The starting design is a nanobody that sits against helices and loops of its target, 4-carboxymuconolactone decarboxylase from Pseudomonadota.

Target sequence: MNSEMFNKGLSKRRKVLGDEYVDKALATADEFGADLQKLITEYAWGEVWNKEALSDKERSMINLGMISALNRPHELELHIKGALNNGLTKEQIKDIFLQVTVYCGAPAGIDSMRIARKVFKELNI

Starting nanobody: QVQLVESGGGLVQPGGSLRLSCAASRSLDYQYVLGWYRQAPGKERESVASHLGGNLTYYADSVKGRFTISRDNAKNTVYLQMNSLKPEDTAVYYCTTRYIFSDEPSWGQGTQVTVSS

Predicted starting complex, target first:
Amino acid sequence: MNSEMFNKGLSKRRKVLGDEYVDKALATADEFGADLQKLITEYAWGEVWNKEALSDKERSMINLGMISALNRPHELELHIKGALNNGLTKEQIKDIFLQVTVYCGAPAGIDSMRIARKVFKELNI
Amino acid sequence: QVQLVESGGGLVQPGGSLRLSCAASRSLDYQYVLGWYRQAPGKERESVASHLGGNLTYYADSVKGRFTISRDNAKNTVYLQMNSLKPEDTAVYYCTTRYIFSDEPSWGQGTQVTVSS
């Protein structure tokens, strides 16, 4: 029952963020982090990301906006990689952070652009 | 670890063409960033072309319109088609691959491309 939701979530999470990252996150989870990993995998990935009204690409666009606005640079870096994996272009990512700049403030947009440039350089794109 | 073997380098006249190949030791699905770098004598290594996903490509300005990167996932191989070659394209060309969510790329040994009369 929960294992079905967990497995469904794990499959989606791997599709969006990659097998290697997800397997490492689960393999290194200790007792302190285990409940959080279960909640994220089941609730975020098993339920929300598996809703069909929005595509994985569209969900990545939304996440980039929200994570940028909340000033979560580690998660932003990960989700920029996920967005590229889901088919967002560099130009689309730029446009998302321009929108963040206008609606959430220039510092959020500037920092998000810096993080995106770092990711693009690391990936040689 | 992915092992990479490059081939297809050589001597070619200006205006000529070469196709570089890079065979990988394991599957290279669309979550891998595939790339080509080059290093000319006395110069720093520079990015040439990259391929991610089904259709995201990047090219250095100096090669746009002349070079095309492509991948064949069934053969675990990435290609660099180099057309209209110029003497300034002379360099050692390196294949690289990186899982998009990994910190460490893999590099090939390099293949020499020489463009001269």

All structures and binding outcomes here come from computation, not measurement. Residues are numbered sequentially along each chain, not by an antibody scheme.

In the binder's CDR3 loop, F101 nestles among target L17, G18, K81, G82 and N85, while I100 lies against target K81, L84, N85 and L123. In CDR2, L52 meets target L84, and in CDR1, Q31 hydrogen-bonds to the backbone of target K15. Binder Y37, S47 and S50 hydrogen-bond to target N124. Each variant alters the parent sequence, meaning the best binder so far.

## Variant 1

Does Q31K/L52F/Y99H/F101Y hold the target more firmly than the parent sequence does? No, predicted binding is less firm. All four substitutions replace contacting residues, but the variant cannot be placed reliably, so no single one can be blamed.

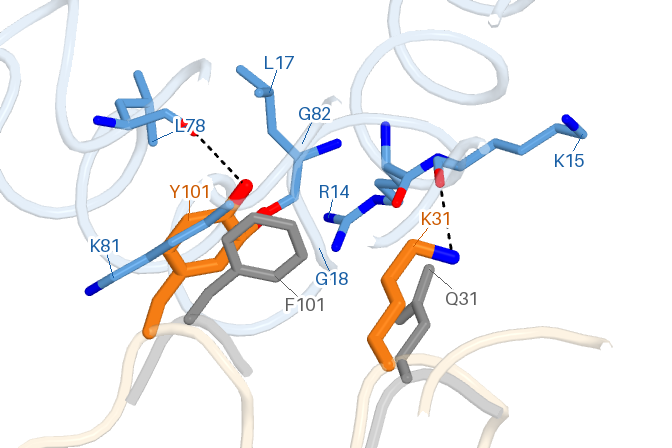
F101Y and Q31K near target K15, L17 and K81, with old side chains gray, new ones orange and target residues blue. Each close-up shows one of several predicted models, with close polar atoms joined by dashes; the text goes by what most predictions agree on, which may be fewer bonds.

## Variant 2

Does G35R/Y58F/Y99D/F101P make the association less stable? Yes, it is modelled as far less stable. No dependable pose emerges. Removing two aromatic rings beside target G18 is a plausible cause, though the other substitutions may contribute.

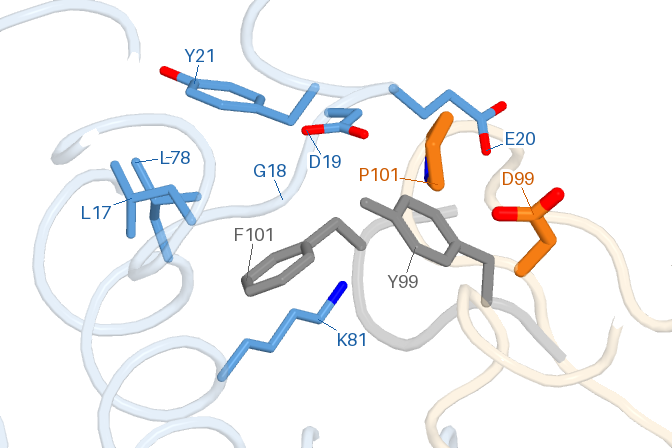
F101P and Y99D, laid onto the parent's pose near target G18, E20 and K81.

## Variant 3

Does G35N/Y58V/F101L/S102K undermine what the parent sequence does well? Yes, predicted binding suffers greatly. The rings that met target I125 and the L17/K81 patch give way to smaller side chains. These may fill the space poorly, but their placement is uncertain.

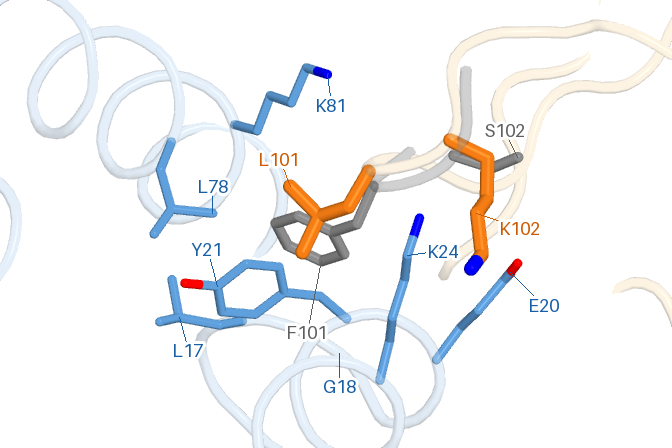
F101L and S102K, laid onto the parent's pose near target L17, E20 and K81.

## Variant 4

Is the target bound more firmly with P105E? Yes, more firmly in the prediction, and the substitution is carried forward. Neither residue touches the target steadily, so the effect seems indirect. Binder S102 gains a hydrogen bond to target E20, while binder Y99 stops resting on target G18 and E20. Removing proline may let CDR3 settle differently.

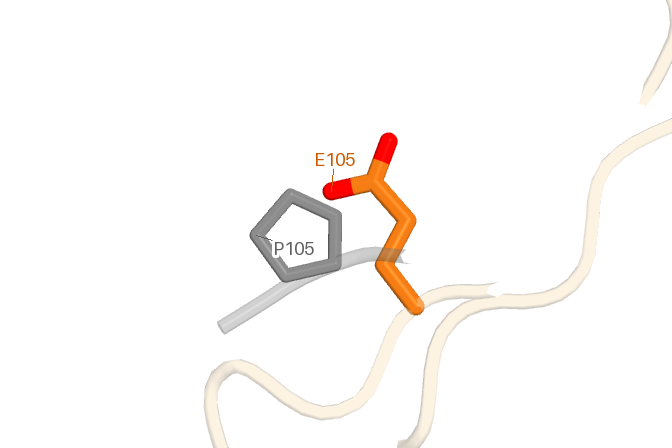
P105E, with no target residue close enough to draw.

## Variant 5

Does L56G/Y58W/I100A/F101N destabilize the complex? Yes, its computed stability falls sharply, and no reliable pose remains. Shrinking I100 and making F101 polar probably strips hydrophobic cover from target K81 and N85, although neither change is isolated here.

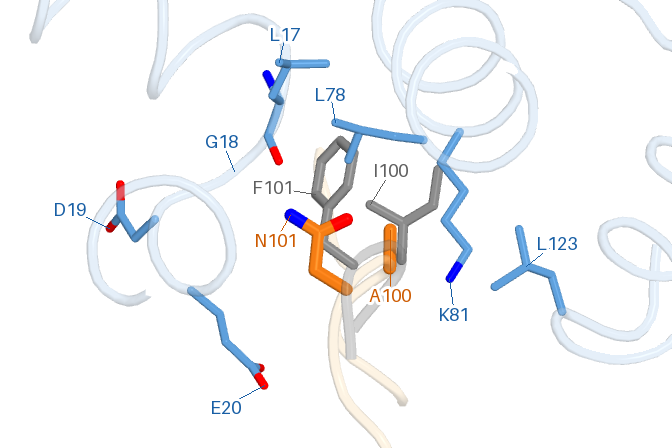
F101N and I100A, laid onto the parent's pose near target L17, K81 and L123.

## Variant 6

Does L56Q/R98K/Y99N/E104R undercut the parent sequence? No, it is predicted to build on it, and all four substitutions are kept.

Where leucine only leaned on target G87 and T89, Q56 hydrogen-bonds to the target backbone at L84 and L88. Binder R104 forms a salt bridge with target E20, which glutamate could not offer. These gains may outweigh the backbone bonds that binder R98 and Y99 made to target E122 and D19.

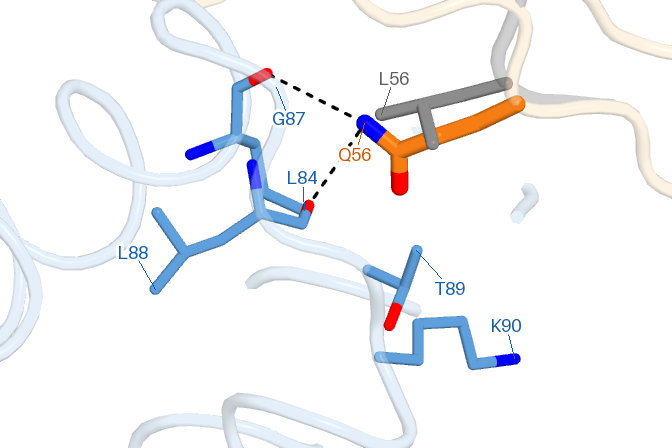
L56Q beside target L84, L88 and T89.

## Variant 7

Does Q56N leave the target more firmly held? Yes, the modelled hold is firmer, and N56 joins the parent sequence. The shorter amide trades bonds to target L84 and L88 for one to the backbone of target G87, and binder Y37 regains packing against target N124. Fit may matter more here than the number of bonds.

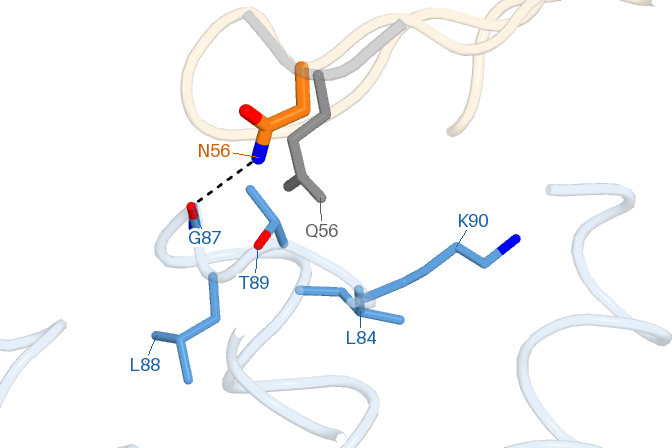
Q56N beside target L84, G87 and L88.

## Variant 8

Does I100S make the association less stable? Yes, far less stable by prediction. Isoleucine rests against target K81 and N85, whereas the serine variant finds no convincing pose. This lone substitution suggests that the site needs nonpolar bulk, which can lie along lysine's hydrocarbon stem.

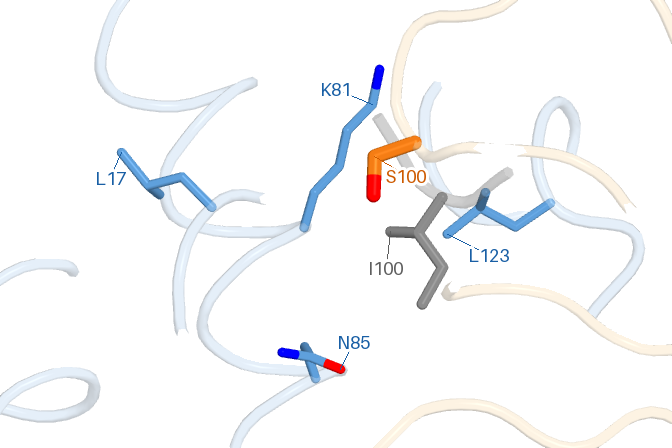
I100S near target K81, N85 and L123.

## Variant 9

Does D29G/N99D/I100V/R104K erode the parent sequence's strengths? Yes, expected binding weakens. Binder N99 only grazes target E20, but D99 brings a like charge close to it. That repulsion may outweigh the salt bridge from binder K104 to the same glutamate. Binder V100 also swaps target N85 for L123, so the cause is unsettled.

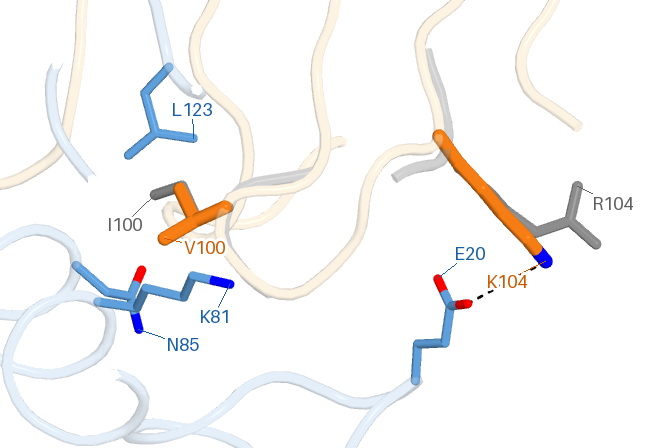
I100V and R104K near target E20, K81 and L123.

## Variant 10

Does L52R give a firmer grip on the target? No, the predicted grip is far weaker. Leucine makes a hydrophobic contact with target L84, while the arginine variant has no trustworthy placement. A long, charged side chain probably suits this nonpolar spot poorly.

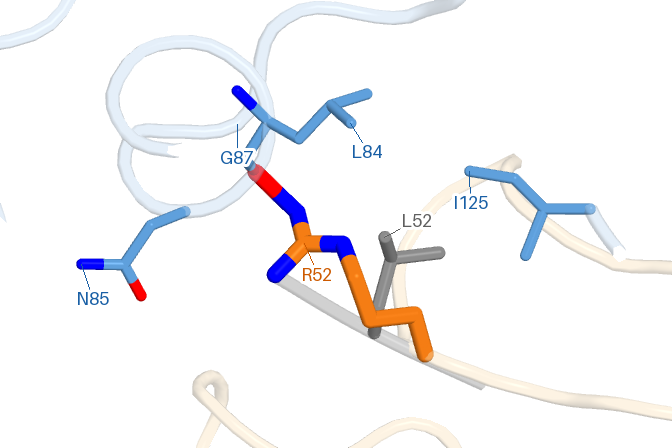
L52R near target L84 and I125.

## Variant 11

Is the complex less stable with F101W? Yes, it is computed to be much less stable. Tryptophan keeps most of phenylalanine's contacts and adds a hydrogen bond to the backbone of target L17. However, it loses target G82, and binder Y30 loses target K15. The larger ring may be unable to seat as deeply.

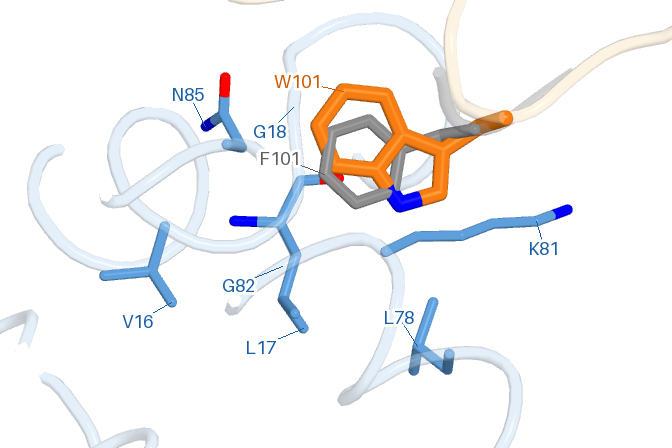
F101W among target L17, G18, K81 and G82.

## Variant 12

Does Y30N/Q31E/Y58G undermine the parent sequence? No, it improves predicted binding and becomes the new parent.

Binder N30 gives up tyrosine's contact with target K15 but hydrogen-bonds to the backbone of target N85. Binder E31 loses the bond to target D19 and bonds to N85 through its own backbone. Y58G removes a ring from target K90 and I125, perhaps making room for its neighbours: binder L52 now reaches I125, and N56 bonds to the K90 backbone. No substitution earns the credit alone.

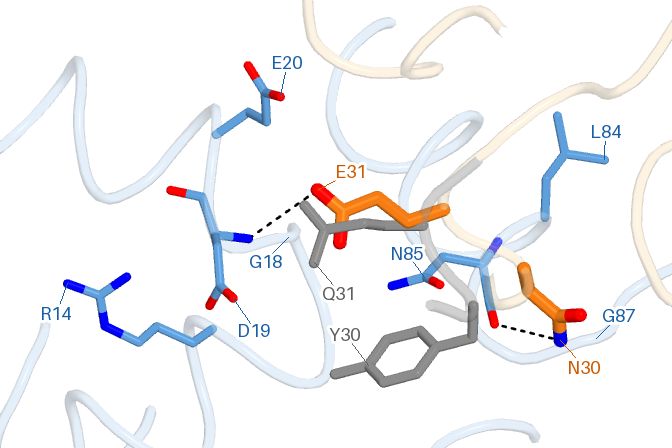
Q31E and Y30N near target G18, D19 and N85.

## Variant 13

Does N56S leave the target bound more firmly? No, less firmly in the model. Asparagine hydrogen-bonds to the backbone of target L88 and K90, whereas serine merely brushes that loop. Serine is probably too short to bridge the gap.

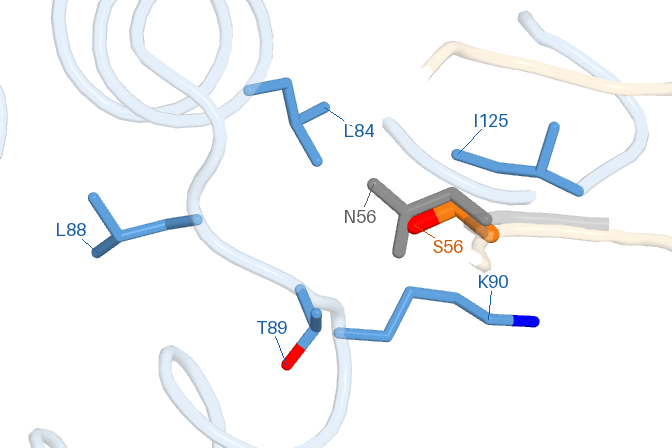
N56S beside target L88, T89 and K90.

## Variant 14

Does N30Y/E31L/N56S loosen the association? Yes, predicted stability drops steeply. Serine again forfeits the loop bonds, and binder Y30 touches target N85 and G87 without asparagine's hydrogen bond. The loss exceeds that from N56S alone, suggesting that the CDR1 pair adds harm.

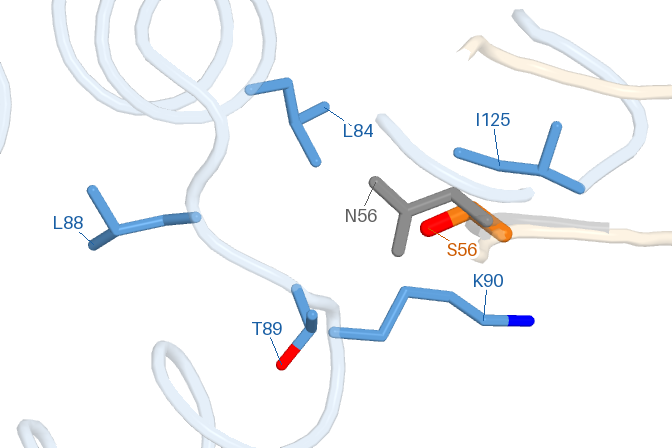
N56S near target T89, K90 and I125.

## Variant 15

Does N56R/N99H/I100L/R104E undermine what the parent sequence achieves? Yes, modelled binding is far weaker. Binder R56 still bonds to the target backbone, but E104 loses the salt bridge to target E20, and H99 loses touch with that residue. Binder L100 no longer contacts target K81. These CDR3 losses together may explain the drop.

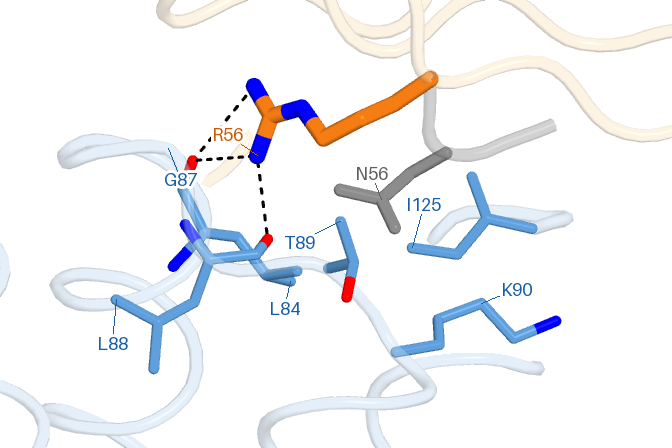
N56R beside target L84, G87, L88 and T89.

## What this target wants

The best design is variant 12, predicted to bind far better than the start. It carries Y30N/Q31E/L56N/Y58G/R98K/Y99N/E104R/P105E.

Its sequence: QVQLVESGGGLVQPGGSLRLSCAASRSLDNEYVLGWYRQAPGKERESVASHLGGNNTGYADSVKGRFTISRDNAKNTVYLQMNSLKPEDTAVYYCTTKNIFSDRESWGQGTQVTVSS

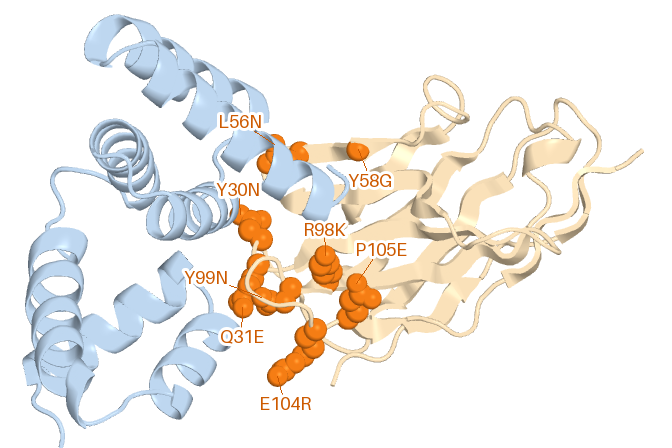
The whole final complex, with the target pale blue, the binder pale orange and side chains that differ from the start as orange spheres.

The predictions favor a closely fitted hydrophobic centre: binder F101 against target L17, G18, K81 and G82, binder I100 against target K81, N85 and L123, and binder L52 against target L84 and I125.

Around that centre, they favor polar groups with suitable reach. At binder position 56, asparagine outperforms both glutamine and serine along the target's loop backbone. Binder Y37 and S50 hydrogen-bond to target N124, and binder S102 to target E20. A positive residue at binder 104 facing E20, and an amide at binder 30 facing target N85, also appear useful, though that evidence comes from combined substitutions.

The predictions disfavor a small polar residue at binder 100, a larger ring at 101 and arginine at 52. More tentatively, they argue against acidic side chains at binder 99 or 104, near target E20.